The target is the flagellar biosynthesis repressor FlbT from Acetobacteraceae, possibly one domain of it, and the binder is a nanobody.

Target sequence: MAGLGIRLDANDRMIINGAGIHFLTSAQIRLTNQARFLFGRQLLPPEQANTPARRIYYALQTAYVGTSEERTSALSEARYYIEIFSKETTSETARELLSSALASAEQEDLYTALKLARRIIRHEDAVLGAAKKDLGV

Starting nanobody sequence: QVKLEESGGGLVQAGRSLRLSCAASEHLFNLPLMGWFRQAPGKERESVAVIDAGESSISYADSVKGRFTISRDNAKKTLYLQMNSLKPEDTAVYYCAAYNVIKGSKFSWGQGTQVTVSS

Co-folded model of the target and the binder:
């Protein structure tokens, strides 16, 4: 993938090949060759990996943009969390999404796996939101 | 096994205080919503206090606001309910609960601890 321009706002963060970058001011950058990266709202901070679906996302994120040394362990963590979620859920739709996310990750299509995990996060947040409304939180 | 274990219940005079503790397995303590519920004889189980994992949102039943405080100790994986100014109406079995978002709408429950408030 040649010549990708990215605009970053002040205080945005990016991870590229395991390197964390914090933009103190706005910037325009151009990636001149292929890289695995995530930036801005695509990044889940580690302290926010505090729900079952977010743990899956964070493991897949680490596999995608982490160092090559981290990748095998991160994929093993993602498989572990996906298997727990799939075994416990009563939702066939969630099970299908999780199966697809794992299959994509194992085929090294980690960006697709991340998009599928975000759909699971949205479902999880909807369920939590309804529960919080019923409980007054 | 995976458990929530309540302790700290007992018989207490009205106006006094108790602190309930709920020891949770790591799996349950890491769920996003936890809380305390109670069930008095002949009544349905009702929520008392609920806290989310971010601790930015806490809900109390109107009947306990200002008297009860929910809190978490992350190092001990323990959920607390500080119950002050107890009234006979607070007499119930108190349950620790964790909301199992994976299953869609089910709480995991402890076995409960009896709190009895005498006049």
């Amino acid at each position: 993938m040649a010549g990708l321009g990215i605009r970053l706002d002040a205080n945005d963060r990016m991870i590229i090949n395991g390197a964390g970058i914090h933009f103190l001011t706005s910037a325009q950058i151009r990636l001149t060759n292929q890289a695995r990266f995530l930036f801005g709202r695509q990044l889940l901070p580690p302290e926010q990996a505090n729900t079952p679906a977010r743990r899956i996302y964070y493991a897949l994120q680490t596999a995608y943009v982490g160092t090559s040394e981290e990748r095998t362990s991160a994929l093993s963590e993602a498989r572990y969390y996906i298997e727990i979620f799939s075994k416990e859920t009563t939702s066939e739709t969630a099970r299908e999404l999780l199966s697809s996310a794992l299959a994509s990750a194992e085929q090294e299509d980690l960006y697709t796996a991340l998009k599928l995990a975000r759909r699971i996060i949205r479902h999880e947040d909807a369920v939590l939101g309804a529960a919080k409304k019923d409980l007054g939180v | 096994q995976v458990k929530l274990e309540e302790s700290g219940g007992g018989l207490v005079q009205a106006g006094r205080s108790l602190r309930l503790s709920c020891a949770a397995s790591e799996h349950l303590f890491n769920l996003p919503l936890m809380g305390w519920f109670r069930q008095a004889p002949g009544k349905e189980r009702e929520s008392v206090a609920v806290i989310d994992a971010g601790e930015s949102s806490i809900s109390y039943a109107d009947s306990v606001k200002g008297r009860f405080t929910i809190s978490r100790d992350n190092a001990k994986k323990t959920l607390y309910l500080q119950m002050n100014s107890l009234k006979p109406e607070d007499t119930a079995v108190y349950y620790c609960a964790a909301y199992n978002v994976i299953k869609g709408s089910k709480f995991s429950w402890g076995q409960g601890t009896q709190v009895t408030v005498s006049s």

Every structure and binding effect described here is computed, not measured: plausible, but only a prediction. Residues are numbered sequentially along each chain shown.

We begin with three swaps made together on the starting nanobody, which serves as the first parent: Gly54Ala in CDR2, and Tyr99Phe and Ile102Val in CDR3. Checked in silico, the combination looks like a binder upgrade. Phe99 keeps Tyr99's contacts with the target's Val127, Leu128 and Ala131. Val102 likewise keeps Ile102's contacts with the target's Pro52, Phe85, Glu88 and Thr89, along with the backbone hydrogen bond to Thr89. Ala54 gains only a light touch on the target's Asn50 and Thr51, where Gly54 had no steady contact. Elsewhere, the binder's Ser59 loses its hydrogen bond to the backbone of the target's Leu135. One possible reason for the gain is that Phe99 lacks tyrosine's polar hydroxyl, which may suit this greasy patch, but the three swaps are not separated, so none can take the credit. This mutant becomes the parent.

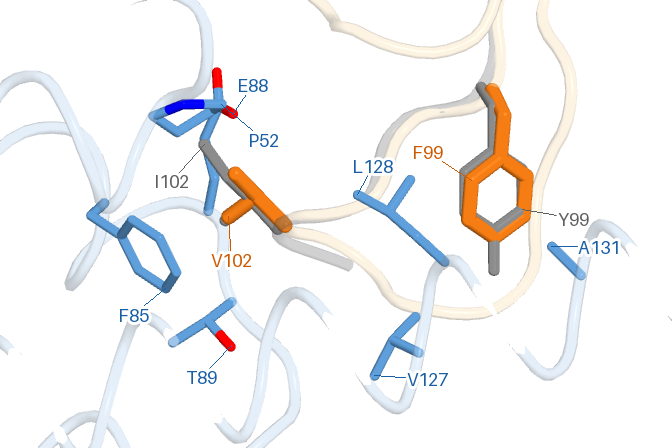
Close-up of the Tyr99Phe and Ile102Val swaps, with the old side chains in gray, the new ones in orange, and the target's Pro52, Phe85, Glu88, Thr89, Val127, Leu128 and Ala131 in blue. In every panel, a dashed line is a polar contact in that particular model; the text goes by what most predictions agree on, which may be fewer bonds.

Next comes Phe107Pro, late in CDR3. The mutation is predicted to compromise affinity for the target, and by a large margin. In the parent, Phe107 rests its aromatic ring against the target's Leu135. The mutant's modelled pose is too uncertain to say what Pro107 does in its place. Proline is smaller and has no aromatic ring, so lost hydrophobic contact is a reasonable inference, though the model cannot confirm it. The parent stays as it was.

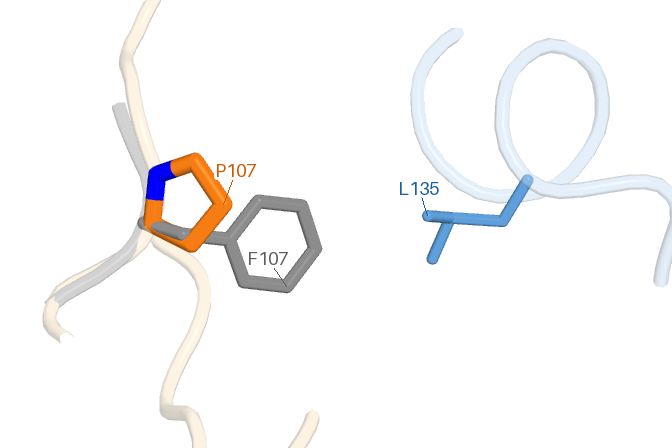
Close-up of Phe107Pro, with the mutant laid onto the earlier design's pose, beside the target's Leu135.

The following mutant carries Ser56Gly, in CDR2. On the matter of this swap, predicted binding improves. The contacts offer no explanation: neither Ser56 nor Gly56 holds a steady contact with the target, and no other contact is seen to change. Glycine has no side chain and gives the backbone more freedom, which may let the loop settle differently, but that is a guess. What the prediction does show is that a residue can matter without touching the target. Gly56 is carried forward into the new parent.

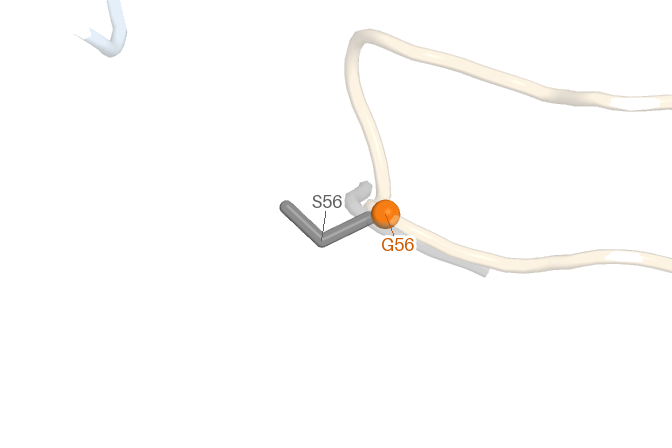
Close-up of Ser56Gly, where no target residue is close enough to be drawn.

Phe107Pro now returns, this time on the parent that carries Gly56. On this prediction, it would again make binding much weaker. Here the pose can be read. Phe107's contact with the target's Leu135 disappears, and Pro107 makes no steady contact of its own. The neighbouring Phe99 also loses its contact with the target's Leu128. The likely reason is the loss of a large aromatic side chain from a hydrophobic spot. The parent is kept, with Phe107 in place.

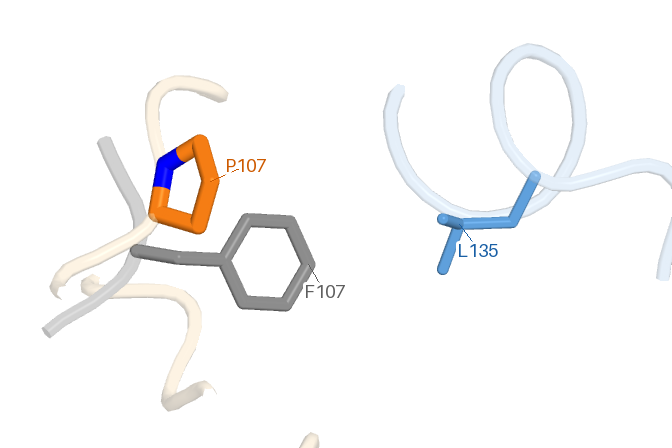
Close-up of Phe107Pro in the later parent, with the target's Leu135.

Attention moves to CDR2 with Asp52Ser. For this variant, binding to the target probably deteriorates, and by a lot. In the parent, the negatively charged Asp52 forms a salt bridge with the target's positively charged Lys132 and lies against its side chain. Ser52 only grazes that lysine. Some contacts are gained: the binder's Leu31 reaches the target's Pro52, and its Val50 reaches Leu135 and Val137. Others go, including the backbone hydrogen bonds from Ala53 to the target's Asn50 and from Lys103 to its Thr90, and Ser59's contact with Val137. Serine carries no charge, so the missing salt bridge is the likeliest cause. The parent does not change.

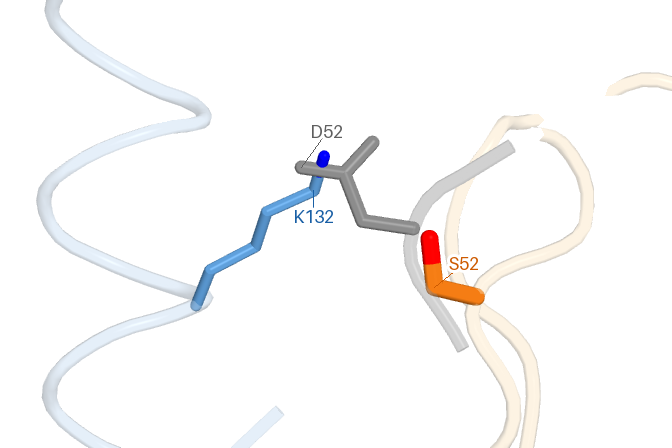
Close-up of Asp52Ser, with the target's Lys132.

Asn100Asp, in CDR3, is the next swap. It seems to leave predicted affinity intact. The parent's Asn100 only brushes the target's Glu88, and Asp100 makes no steady contact at all. A new negative charge near a glutamate might be expected to hurt, since like charges repel. The small effect probably reflects how little this side chain contributes in either form. With no gain to keep, Asn100 stays in the parent.

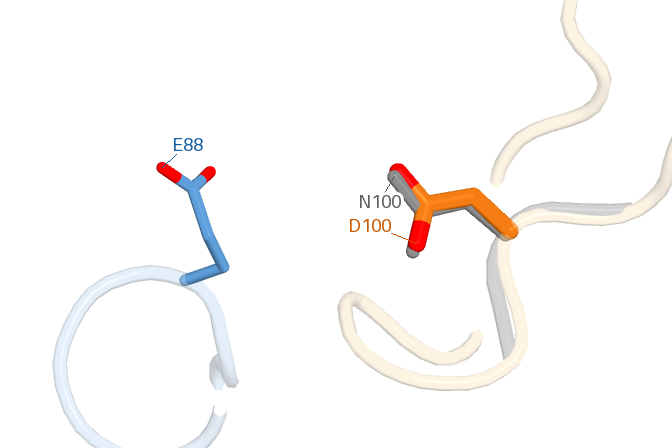
Close-up of Asn100Asp, with the target's Glu88.

Position 52 is tested again with Asp52Thr. Checked in silico, it looks like a large binder downgrade. The salt bridge to the target's Lys132 is gone, and Thr52 lies against Val137 instead. The binder's Val50 gains contacts with the target's Leu135 and Val137, and Ser59 gains a hydrogen bond to the backbone of Leu135. Against that, Leu33 loses Lys132, Phe37 loses Leu135, and Ala53's backbone hydrogen bond to Asn50 disappears. Like serine, threonine is uncharged, and the new contacts do not appear to make up for the missing charge pair. Asp52 remains in the parent.

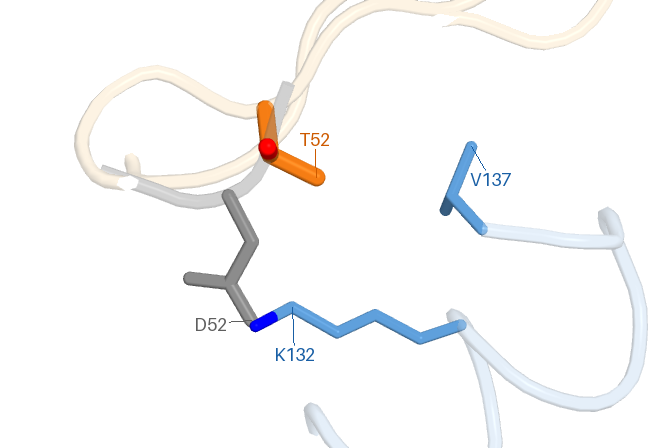
Close-up of Asp52Thr, with the target's Lys132 and Val137.

A much larger side chain is tried at the same place with Asp52Tyr. The mutation is predicted to compromise affinity for the target, plainly but less severely than serine or threonine. Tyr52 still lies against the target's Lys132, but it cannot form the salt bridge, and the binder's Leu33 loses its own contact with that lysine. The contact Tyr52 retains may soften the loss, while the missing negative charge probably explains why there is a loss at all. The parent keeps Asp52.

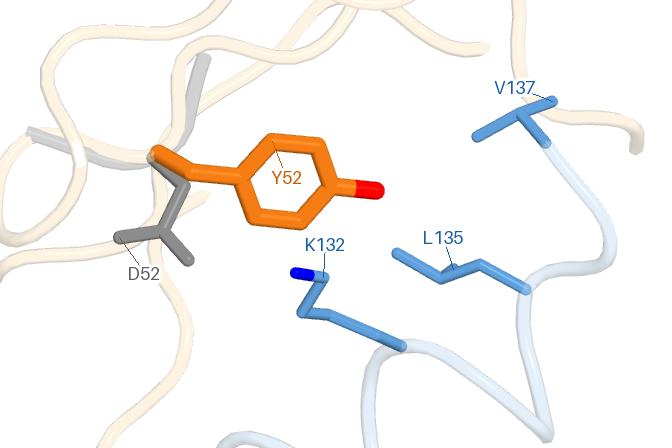
Close-up of Asp52Tyr, with the target's Lys132, Leu135 and Val137.

In CDR1, the swap is Leu33Gln. On the matter of this mutant, predicted binding suffers badly. The parent's Leu33 lies against the target's Leu128 and the side chain of Lys132. The mutant's pose is too uncertain to assign Gln33 any contacts. Glutamine is polar where leucine is greasy, so a poorer match to Leu128 is a fair inference, but one the model cannot show directly. Leu33 stays.

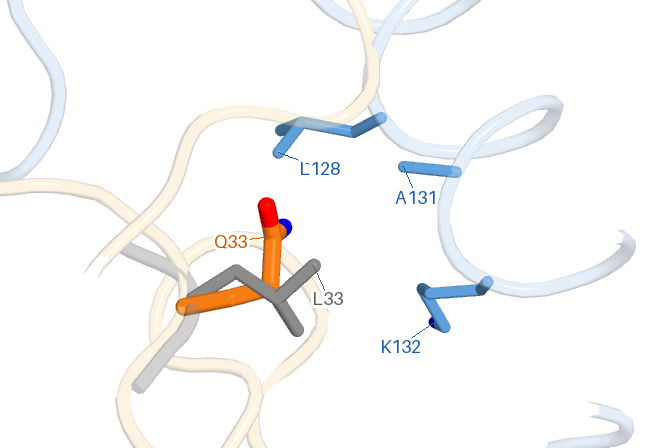
Close-up of Leu33Gln, with the mutant laid onto the earlier design's pose, beside the target's Leu128, Ala131 and Lys132.

Back in CDR3, the mutant carries Phe99His. On this prediction, the swap would make binding weaker. Phe99 touches the target's Val127, Leu128 and Ala131, while His99 keeps only Ala131. Histidine is aromatic too, but smaller and more polar than phenylalanine, which probably makes it a poorer partner for this hydrophobic trio. The parent retains Phe99.

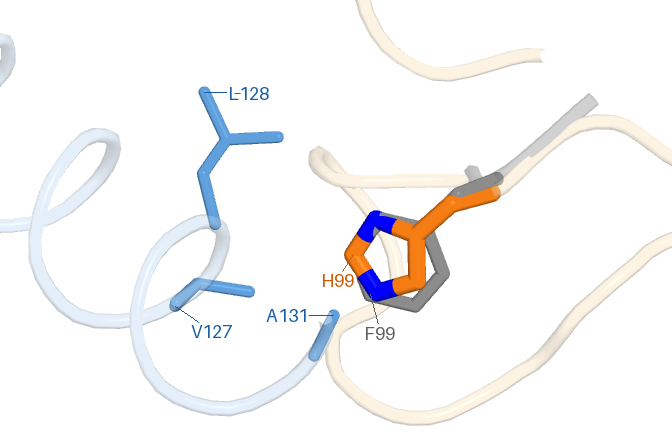
Close-up of Phe99His, with the target's Val127, Leu128 and Ala131.

Ala53Ser tests the CDR2 position beside Asp52. For this variant, binding to the target probably persists unchanged. Both residues make the same contact, a hydrogen bond from the binder's backbone to the target's Asn50. Because the side chain does not make that bond, it is unsurprising that adding a small hydroxyl changes little. Ala53 remains in the parent.

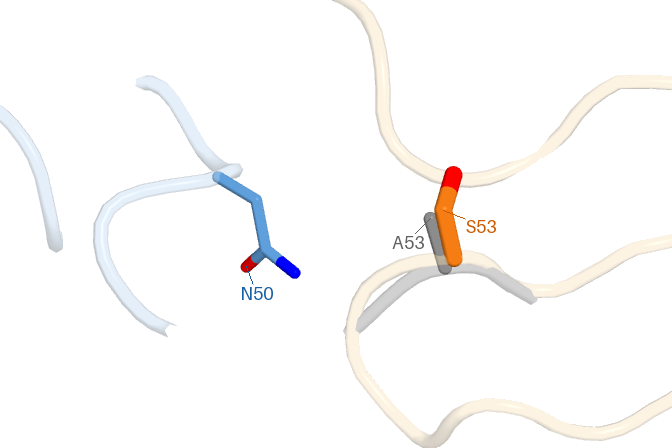
Close-up of Ala53Ser, with the target's Asn50.

Val101Met comes next, in the middle of CDR3. It seems to diminish predicted affinity greatly. The parent's Val101 touches four target residues: Pro52, Glu124, Val127 and Leu128. Met101 keeps Glu124 and Leu128 but loses Pro52 and Val127. Methionine is hydrophobic, so greasiness alone does not satisfy this site. Its longer side chain probably fits less well than compact valine. The parent is unchanged.

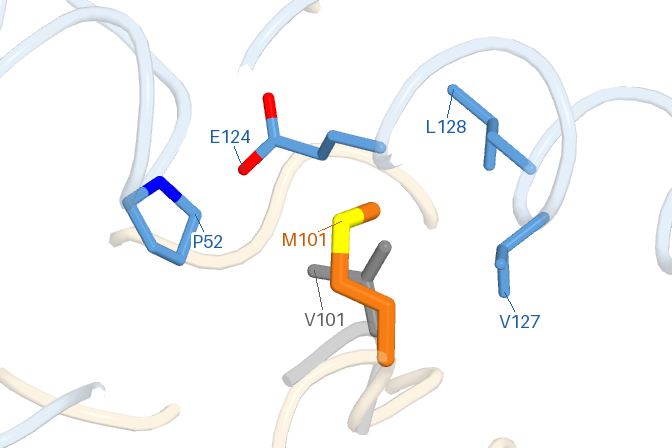
Close-up of Val101Met, with the target's Pro52, Glu124, Val127 and Leu128.

Val101Leu asks for a smaller change at the same position. Checked in silico, it too looks like a large binder downgrade. Leu101 keeps Glu124, Val127 and Leu128, but loses the target's Pro52. The effects spread: the binder's Pro32 and Phe99 both lose Leu128, and Ala53 loses its backbone hydrogen bond to Asn50, while Lys103 gains contact with Thr90. Leucine is only slightly bigger than valine, so the likely lesson is that there is little room to spare here. Val101 stays.

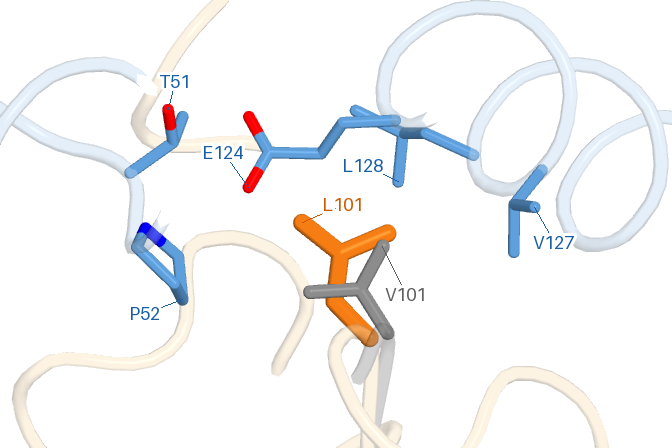
Close-up of Val101Leu, with the target's Thr51, Pro52, Glu124, Val127 and Leu128.

Three swaps now arrive together: Leu33Glu in CDR1, Glu55Leu in CDR2 and Val101Phe in CDR3. The combined mutation is predicted to compromise affinity for the target by a large margin. In the parent, Leu33 touches the target's Leu128 and Lys132, Glu55 forms a salt bridge with Lys132, and Val101 makes its four contacts. The mutant's pose is too uncertain to show what replaces them. Removing Glu55's charge and enlarging residue 101 could each plausibly hurt, but this mutant cannot divide the blame. The parent keeps all three original residues.

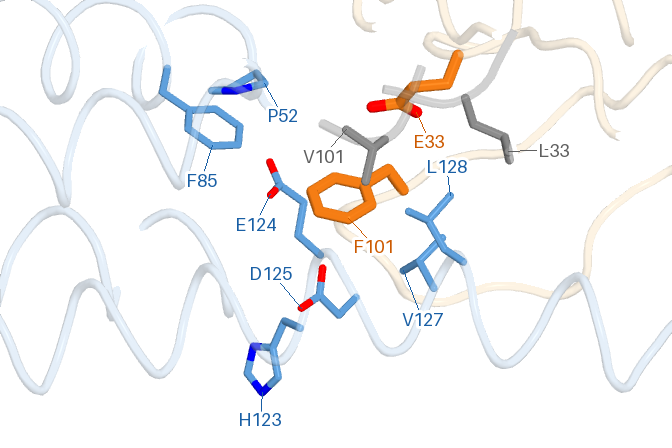
Close-up of the Val101Phe and Leu33Glu swaps, with the target's Pro52, Phe85, His123, Glu124, Asp125, Val127 and Leu128.

His27Glu lies at the start of CDR1. On the matter of this swap, predicted binding is unaffected. His27 only grazes the target's Glu88, and Glu27 places a second negative charge near it. Repulsion would be the natural worry, but the prediction shows no real cost, perhaps because this position sits at the margin of the interface. His27 stays in the parent.

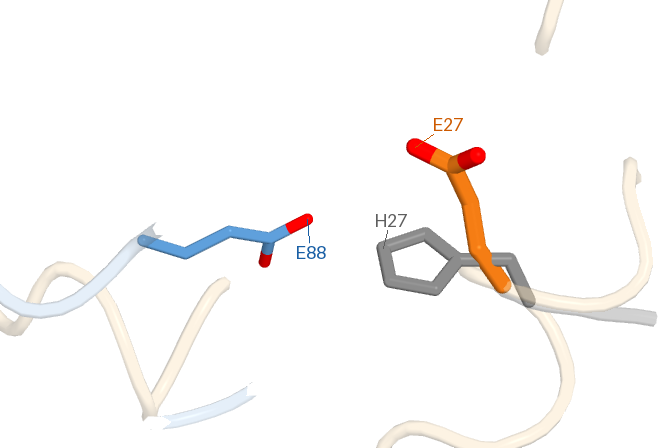
Close-up of His27Glu, with the target's Glu88.

Phe107Glu returns to late CDR3. On this prediction, the swap would make binding much weaker. Phe107's contact with the target's Leu135 vanishes, and Glu107 finds no steady partner. The binder's Phe99 also loses Leu128, although Val50 gains Val137. A charged side chain is a poor substitute for an aromatic ring beside a leucine, which probably accounts for the drop. The parent still carries Phe107.

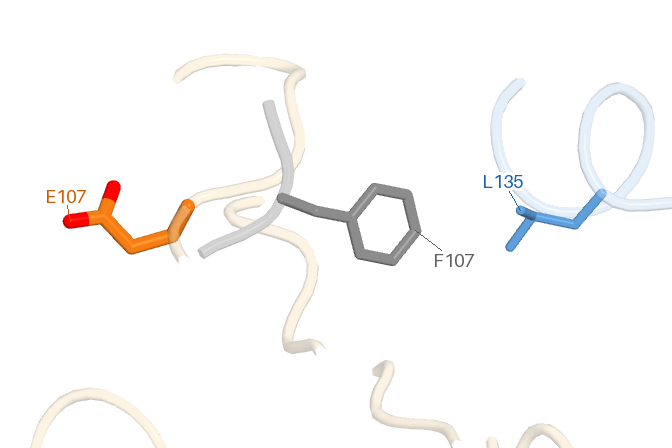
Close-up of Phe107Glu, with the target's Leu135.

A bigger aromatic is tried in CDR3 with Phe99Trp. For this variant, binding to the target probably deteriorates sharply. The contacts do not reveal why: Trp99 still touches Val127, Leu128 and Ala131, and the binder's Val50 even gains Val137. Tryptophan is bulkier than phenylalanine, so crowding is a possible cause, but only an inferred one. Phe99 remains.

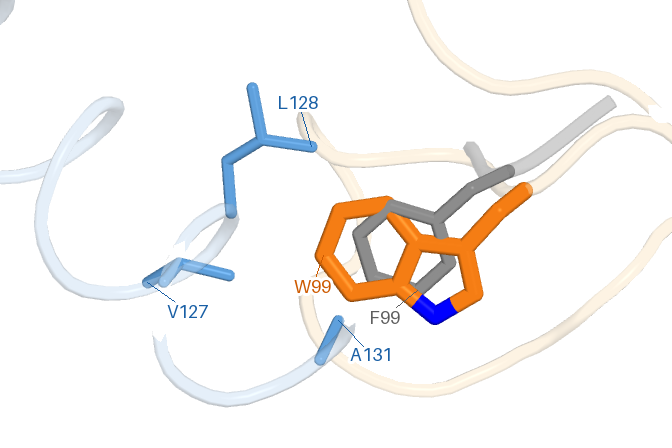
Close-up of Phe99Trp, with the target's Val127, Leu128 and Ala131.

Phe29Ile is in CDR1. It seems to enhance predicted affinity. Phe29 has no steady contact with the target, whereas Ile29 settles against Asn50, Thr51 and Arg55. Other contacts rearrange: the binder's Phe37 gains Val137, Phe107 gains Ala131 and Trp109 gains Leu135. In exchange, Asn30 loses both its packing against Arg55 and its backbone hydrogen bond to it, and Leu33 loses Leu128. The new hydrophobic contacts probably outweigh those losses. This mutant replaces the parent.

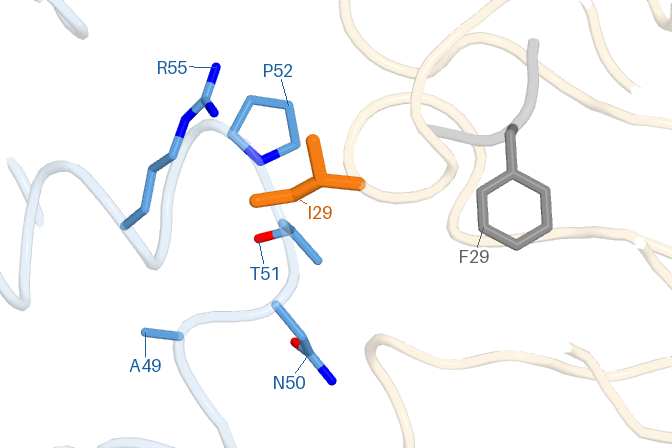
Close-up of Phe29Ile, with the old binder laid onto the new pose, beside the target's Ala49, Asn50, Thr51, Pro52 and Arg55.

That mutant is also the best design overall, and it is predicted to bind far better than the starting nanobody. It differs from the start by Phe29Ile, Gly54Ala, Ser56Gly, Tyr99Phe and Ile102Val.

Best design sequence: QVKLEESGGGLVQAGRSLRLSCAASEHLINLPLMGWFRQAPGKERESVAVIDAAEGSISYADSVKGRFTISRDNAKKTLYLQMNSLKPEDTAVYYCAAFNVVKGSKFSWGQGTQVTVSS

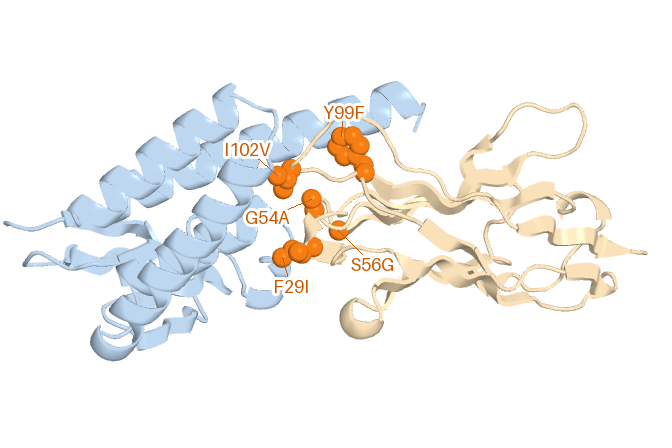
The whole final complex, with the target in pale blue, the binder in pale orange, and the side chains that differ from the start as orange spheres.

What does this target want from a binder? The predictions favor a hydrophobic surface with a negative charge set into it. The charge belongs at position 52, where Asp52 pairs with the target's Lys132. Serine, threonine and tyrosine all lose that pairing, and all are predicted to bind worse. Glu55 pairs with the same lysine, but it was replaced only alongside other swaps, so its own importance is uncertain.

Around that charge, the side chains need to be greasy and the right size. Position 101 favors compact valine: methionine and leucine both look much worse, and phenylalanine fares badly in a combination. Position 99 favors phenylalanine, with histidine and tryptophan both predicted to be weaker. Its advantage over the original tyrosine is less certain, because that swap came with two others. Position 107 favors phenylalanine against Leu135, and proline and glutamate are best avoided. Leucine suits position 33 better than glutamine, while glutamate there was tested only in a losing combination. Isoleucine at position 29 adds useful contact with Asn50, Thr51 and Arg55. Val102 keeps its predecessor's contacts, though its separate effect is unknown.

Some positions look tolerant: His27, Ala53 and Asn100 each accept the one swap tried with little predicted change. Gly56 is a reminder that a helpful residue need not touch the target. The predictions therefore favor protecting Asp52 and the snug hydrophobic contacts first, avoiding extra bulk at 99 and 101, and treating a contact count as a clue, since Trp99 keeps every contact of Phe99 and still looks much worse.